Student: The target is an HPr-rel-A system PqqD family peptide chaperone from Bacteria, and the binder is an antibody Fv with a heavy chain (HC) and a light chain (LC). Which surface does the binder cover?
Target: MKINPNLAINDTGFAFDPMTGHSYTLNSVALEIVQRLKQGQTEEEIATGLADEFDADPVIILKDLLDFIEILRNYELLEHE
Starting design: VH: QVQLVQSGAEVKKPGSSVKVSCKASGGTISLFRISWVRQAPGQGLEWMGWIFPLFGITNYAQKFQGRVIITADESSNTAYMELNSLKSEDTAVYYCAKKQELITIGFRKKHASFSNIWGQGTMVTVSS VL: DIVLTQTPLSLPVSLGDQASISCRSSQSVVFPAGDTYLHWYLQKPGQSPKLLIYKVSNRFSGVPDRFSGSGSGTDFTLKISRVEAEDLGVYFCSQRARGGASTFGAGTKLELK

Predicted starting complex, target first:
Amino acid sequence: MKINPNLAINDTGFAFDPMTGHSYTLNSVALEIVQRLKQGQTEEEIATGLADEFDADPVIILKDLLDFIEILRNYELLEHE
Amino acid sequence: QVQLVQSGAEVKKPGSSVKVSCKASGGTISLFRISWVRQAPGQGLEWMGWIFPLFGITNYAQKFQGRVIITADESSNTAYMELNSLKSEDTAVYYCAKKQELITIGFRKKHASFSNIWGQGTMVTVSS
Amino acid sequence: DIVLTQTPLSLPVSLGDQASISCRSSQSVVFPAGDTYLHWYLQKPGQSPKLLIYKVSNRFSGVPDRFSGSGSGTDFTLKISRVEAEDLGVYFCSQRARGGASTFGAGTKLELK
């Protein structure tokens, strides 16, 4: 799974896709997840990292992460297959 | 409340250029997607292009590619549309518009809002 | 470019009539997420266009509930359940395709008989 290669993202979480005309604002956690996906991390790697960062259960974080990834897909922040 | 105010009417000769301004208030133009649309007298609406100034990204309609230049100046909070090599067929009212869906995404929440705000229009007459 | 064909181009009505305006696209404008950026505008003489309906069926803020939009694929409809004098003018459909380009229909003039 890859982030949409056309997506312009800045350091404060503003994003724009010129192909769709969609504008986005991402909070700090959402931006971190998107950046880890751009680095090629797997869902399990991201969930572990977030669970360590927040001292939380990685199983719970993974469930919420998968839901978040579907939000990214539905709003076209992920590359099409 | 966001408002877009355009420059006044212009009369131009064929072969010349026009630059129409679109000043924003109630918001920061760099965060807007500003579209330009024209309407010849008694005719329909025709999209010309847009700019998203924060990222410096533009998109031009194929018909106007090579003749239109859309820019923005963040210090004056103003977008511009310049149309070159004017012809009589370019006689129209030119509108700027903020037409934008903004999607806010957090780890466990999302929200989308839709914005549609038009300038008052600028009549450009091209006559010999 | 995607062509939007509006029918009819002129629609004479009496006040209180129901009105229906069609917009047909030359190809599907559905995004992978299922959204369709098909919008309806009303333009009165000497004014800029005003948004009525966005994304097929969503009424914009302040638009009366006598306006409704519907459709899917390539066929879209705007309905006015009871025409009022303030509804007279030219109605445009518009679309935004992937790639960011936009087009408009030729317009439908809603006018008194």

Tutor: It covers a strand face and a neighbouring helical groove. Numbering runs sequentially along each chain. In the modelled complex, HC CDR-H1 and CDR-H2 sit over target F14 and F16, with F55 as the broadest contact. CDR-H3 runs along target S23 to N27, pairing backbone to backbone through I103 and I105, then puts F107 among target V29, I33, L65 and F68. The light chain holds the edge around target M19, T20, H22 and E76. All of this is computed, not measured: a model predicts each structure, and each mutant is judged by how its predicted interface scores against the working design's. Whether any of them really binds is unknown.

Student: Take the mutant with HC T104N and LC P32D. T104 touches target T25, and P32 touches target E76. What happens?

Tutor: A large predicted loss, so the working design stays as it is. The model no longer places this mutant confidently, leaving no new contacts to read. P32D may hurt by setting a negative charge near acidic E76, but the two substitutions came together and can't be separated.

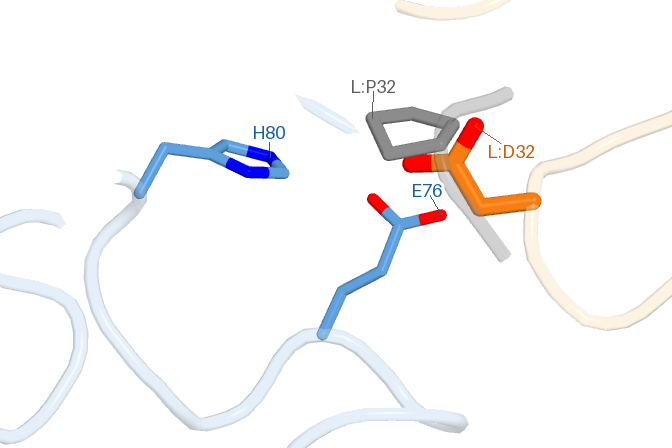
LC P32D beside target E76 and H80, with the old side chain in gray, the new one in orange and the target's residues in blue. Each close-up shows one of several predicted models, with close polar atoms joined by dashes; the description keeps to bonds found in a majority of the models.

Student: What about LC G99S, in CDR-L3? That glycine's backbone hydrogen-bonds to the backbone of target M19.

Tutor: It brings a predicted loss and is not kept. S99 hardly contacts M19, and the backbone bond is gone. Nearby, LC R98 also loses its salt bridge with target E76. Perhaps even a small side chain disturbs this tight spot.

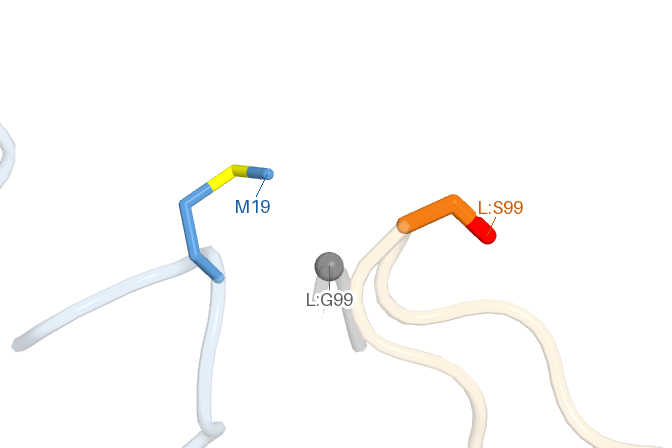
LC G99S and target M19.

Student: Now HC F107Y with LC F31H. F107 is the CDR-H3 residue in the helical groove, and F31 lies on target T20 and H22.

Tutor: The pair gives a large predicted loss, with no reliable placement on the target. F107 is surrounded mostly by greasy side chains, so tyrosine's added hydroxyl may be unwelcome there. Still, F31H changed as well, and either could be responsible.

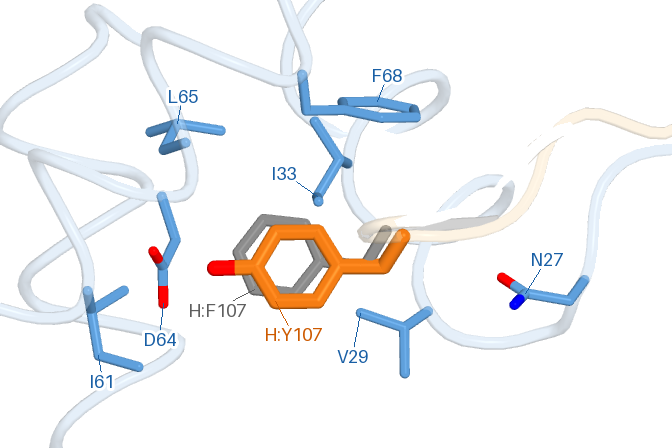
HC F107Y and target N27, V29, I33, I61, D64, L65 and F68.

Student: And HC T104L with HC G106R? T104 rests on target T25, while G106 only grazes target N27, A30 and F68.

Tutor: Again a large predicted loss, and the pose is too uncertain to interpret. Replacing glycine with long, charged arginine probably asks for room that isn't there, though T104L may share the blame.

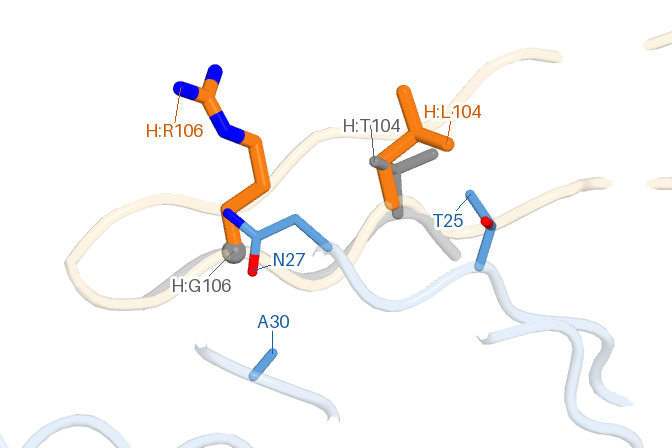
HC T104L and HC G106R beside target T25, N27 and A30.

Student: LC R98N is a single substitution. R98 forms a salt bridge with target E76. Does asparagine do as well?

Tutor: No, there is a predicted loss, and R98 remains in the working design. N98 makes only faint contact with target M19 and T20, and the salt bridge disappears. The likely reason is charge: asparagine is neutral and cannot pair with acidic E76 as arginine does.

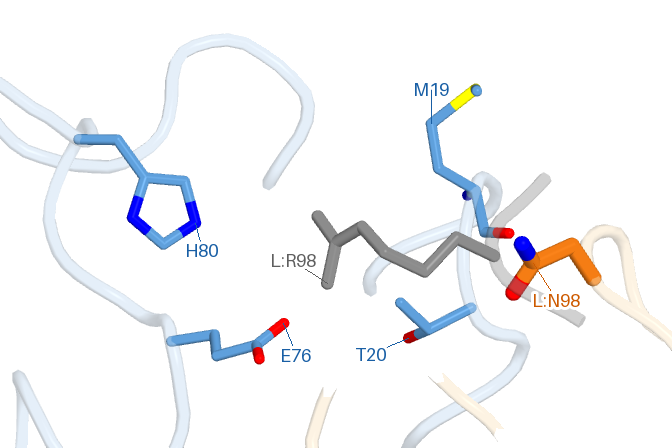
LC R98N and target M19, T20, E76 and H80.

Student: Next, HC E101D with LC F31M. E101 sits lightly near target S23, and F31 covers target T20 and H22.

Tutor: This mutant shows a predicted loss too. D101 gains a backbone-to-backbone hydrogen bond with S23, yet M31 keeps only slight contact with T20 and none with H22. Losing the flat aromatic ring may outweigh the new bond, but that is an inference from a paired change.

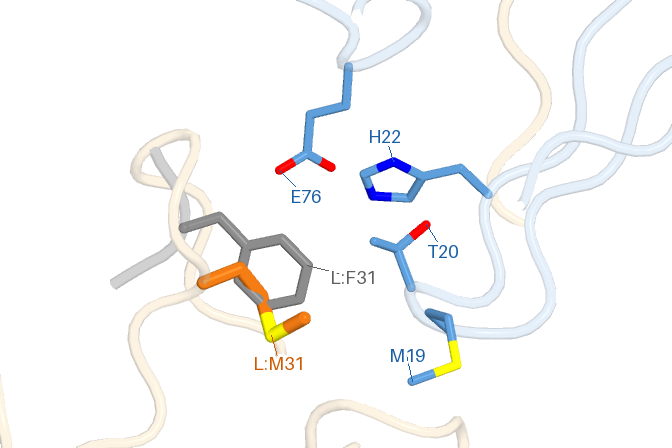
LC F31M and target M19, T20, H22 and E76.

Student: What of HC I57A with HC I105L? I57 covers target F16 and P18. I105 reaches target Y24, L26, F68 and L77, and its backbone pairs with T25 and N27.

Tutor: Essentially no predicted change, so the working design is kept. A57 barely reaches F16, and L105 keeps Y24 and the T25 backbone bond but loses the one to N27. In return, L105 and LC P32 both reach target Y75. The gains and losses may roughly cancel, with leucine being about as greasy as isoleucine.

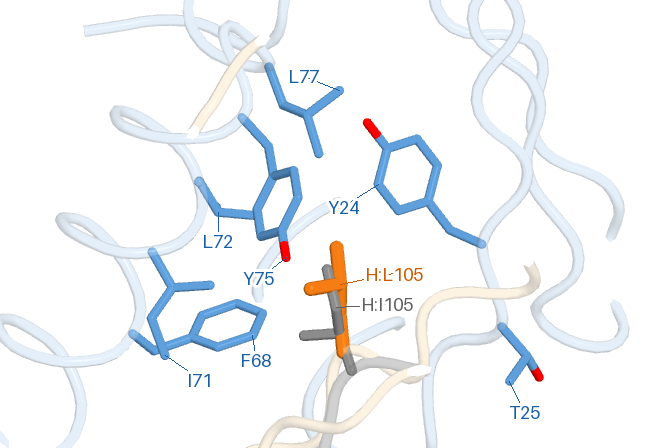
HC I105L and target Y24, T25, F68, I71, L72, Y75 and L77.

Student: HC L54F puts a bigger, aromatic side chain in CDR-H2, where L54 meets target F14. What is the result?

Tutor: A predicted loss, and L54 stays. F54 keeps F14 and adds target N10, but its neighbour F55 loses I9, W50 loses P18 and T104 loses T25. The larger ring may gain its own contact at the expense of the residues around it.

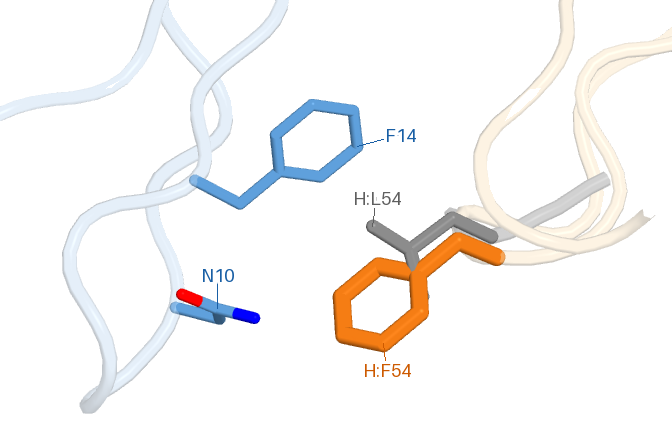
HC L54F and target N10 and F14.

Student: And LC Y37F with LC G99N? Y37 lies against target H22, and G99 holds M19 through its backbone.

Tutor: A large predicted loss, with no dependable pose. Asparagine is bulkier than glycine, which may be a problem at 99, but Y37F also removes a hydroxyl, so the cause remains shared.

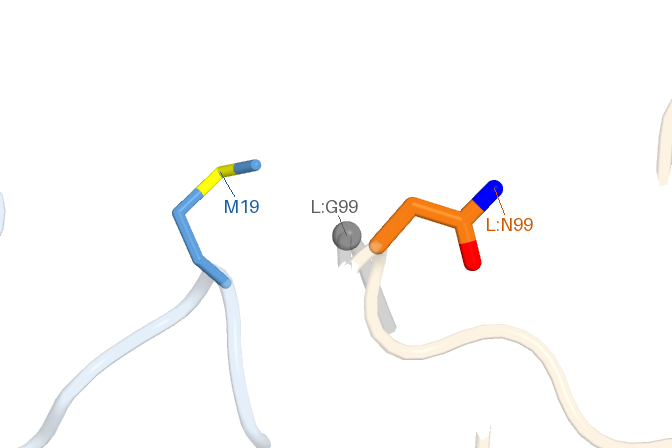
LC G99N and target M19.

Student: HC F55M changes the CDR-H2 residue that touches target A8, I9, N10, A15 and F16. Methionine is also greasy, so is it a fair swap?

Tutor: Not by the prediction, which is a large loss from this one substitution. The mutant has no trustworthy placement, so its contacts can't be compared. Methionine lacks an aromatic ring, and that may be what this broad patch needs.

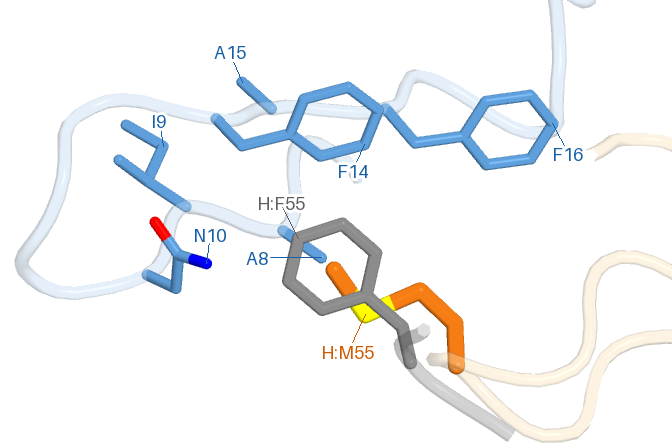
HC F55M and target A8, I9, N10, F14, A15 and F16.

Student: HC F52Y keeps the ring and adds a hydroxyl. F52 lies on target F16.

Tutor: This is a predicted gain, and Y52 joins the working design. Y52 still covers F16, while T104 picks up a hydrogen bond to target T25. W50 loses P18 and R108 loses its packing on D64, so the contacts only partly explain the gain. Perhaps a part-polar ring suits this position better.

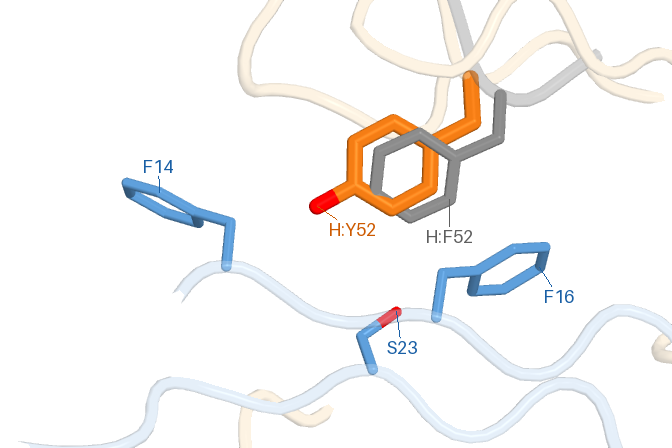
HC F52Y and target F14, F16 and S23.

Student: With Y52 in place, try HC L31E and HC A112S. L31 touches target F14, and A112 has no steady target contact.

Tutor: Another predicted gain, and both substitutions are carried forward. E31 still lies on F14, and S112 still has no steady contact. Elsewhere, I103 reaches target H22, I105 trades L77 for I71, and R108 touches D64 again. None of that shows which substitution helps, or why.

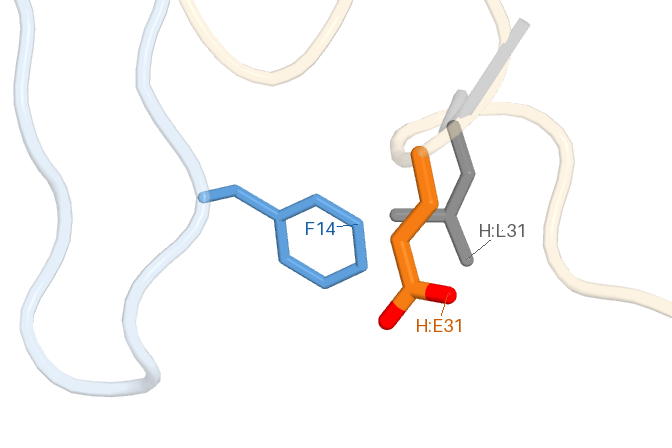
HC L31E and target F14.

Student: What does HC G106A do? It adds just one methyl group.

Tutor: It costs a predicted loss, so G106 remains. A106 does gain contact with target N27, but L102 loses Y24. One inference is that this turn of CDR-H3 has little space even for a methyl.

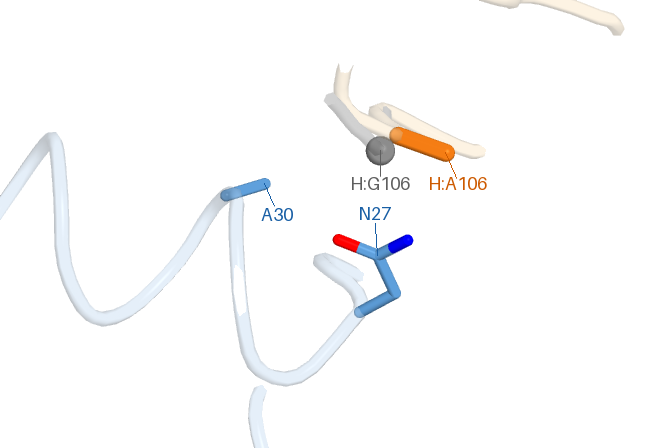
HC G106A and target N27 and A30.

Student: LC R96K comes with LC G99Y. R96 hydrogen-bonds to H22 and to the backbone of target T20 and G21, and G99's backbone now pairs with M19 and T20.

Tutor: The result is a large predicted loss. K96 keeps every one of those contacts. Y99 lies on M19 but loses the backbone bond to T20, and HC I105 and K110 both lose I71. Tyrosine's bulk is the likelier suspect, though the pair doesn't prove it.

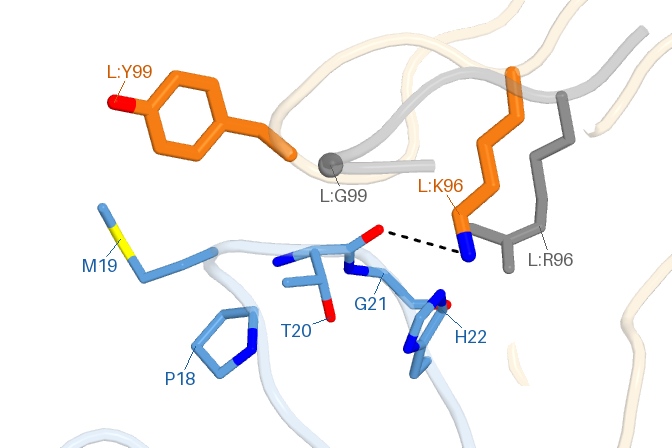
LC R96K and LC G99Y beside target P18, M19, T20, G21 and H22.

Student: How about HC I105P with HC F107Y, both in CDR-H3?

Tutor: A large predicted loss, and the pose is not credible enough to read. Proline has no backbone NH to give, so it may weaken the strand pairing with target T25. F107Y is here too, so neither can be singled out.

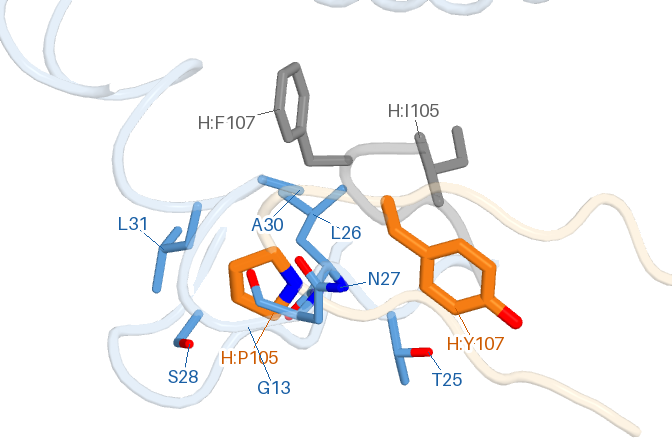
HC I105P and HC F107Y, laid onto the earlier design's pose, with target G13, T25, L26, N27, S28, A30 and L31.

Student: Then HC I105H alone, where I105 touches target Y24, L26, F68 and I71?

Tutor: On its own it produces a large predicted loss, again without a confident placement. Histidine is more polar than isoleucine, and probably a poor match for such greasy surroundings.

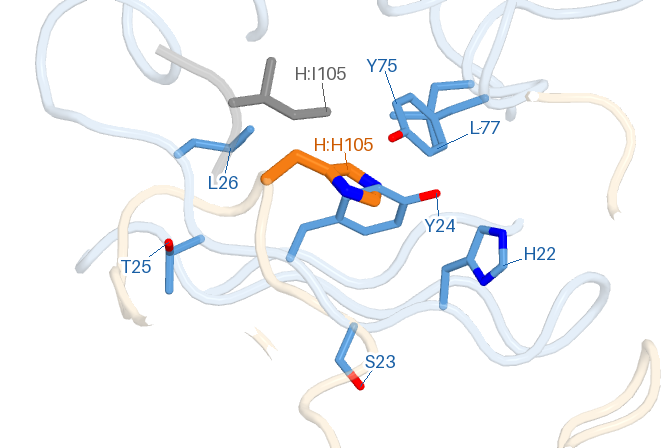
HC I105H, laid onto the earlier design's pose, with target H22, S23, Y24, T25, L26, Y75 and L77.

Student: HC K110V removes a charge. K110 lies on target I71 and Y75 and hydrogen-bonds to Y75.

Tutor: It gives a predicted gain, and V110 enters the working design. The hydrogen bond goes, as do R108's packing on D64 and LC F31's contact with T20, yet V110 still covers I71 and Y75. A greasy side chain may simply suit those neighbours better than a charged one.

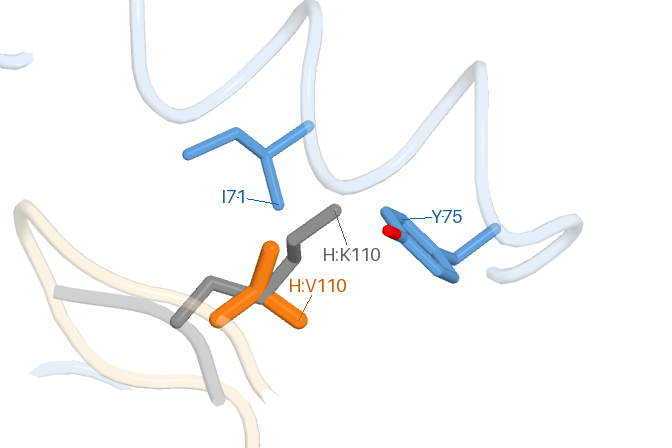
HC K110V and target I71 and Y75.

Student: And HC Y52W with HC I103V? Y52 covers F16, while I103 touches Y24 and Y75 and pairs with S23 and T25 through its backbone.

Tutor: A large predicted loss, so neither is adopted. W52 adds contact with S23, and V103 keeps its backbone bonds but loses Y24. Q100 loses both its hydrogen bond to S23 and its packing there. Tryptophan's size may crowd Q100, but the shorter V103 could matter as well.

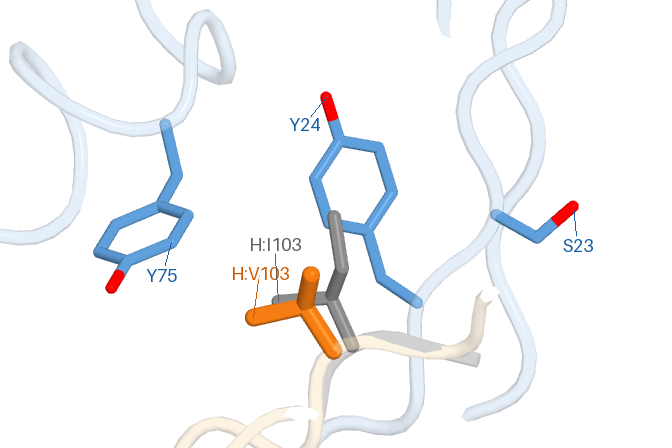
HC I103V and target S23, Y24 and Y75.

Student: So which design comes out best?

Tutor: The one carrying HC F52Y, L31E, A112S and K110V, a large predicted gain over the start.
Final design: VH: QVQLVQSGAEVKKPGSSVKVSCKASGGTISEFRISWVRQAPGQGLEWMGWIYPLFGITNYAQKFQGRVIITADESSNTAYMELNSLKSEDTAVYYCAKKQELITIGFRKVHSSFSNIWGQGTMVTVSS VL: DIVLTQTPLSLPVSLGDQASISCRSSQSVVFPAGDTYLHWYLQKPGQSPKLLIYKVSNRFSGVPDRFSGSGSGTDFTLKISRVEAEDLGVYFCSQRARGGASTFGAGTKLELK

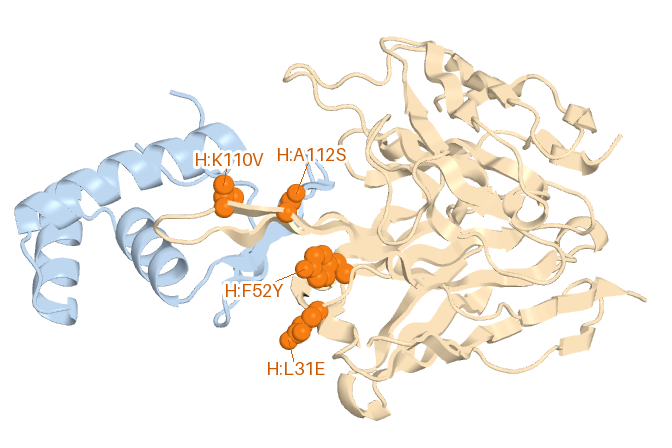
The whole final complex, with the target in pale blue, the binder in pale orange and the side chains that differ from the start as orange spheres.

Student: What does this target want from a binder?

Tutor: The predictions favor an aromatic patch on target F14 and F16: phenylalanine at HC 55, tyrosine at HC 52 and leucine, not a larger ring, at HC 54. Glutamate at HC 31 is acceptable on F14, though its benefit is not separated from A112S.

In CDR-H3, they favor a greasy aliphatic side chain at HC 105. Leucine held level alongside I57A, while histidine alone did badly. Valine at HC 110 suits I71 and Y75. Phenylalanine at HC 107 looks best kept, although tyrosine was only tried in pairs. HC 106 should stay glycine.

On the light chain, R98 is worth keeping for its positive charge opposite E76, and G99 for its small size beside M19; serine alone already cost something there. An aromatic at LC 31 seems preferable, but its replacements always came with other changes.

What to avoid, then, is bulk at the glycines, polarity in the greasy groove and loss of charge opposite E76. These are leads from a model, and only an experiment can show whether the antibody binds.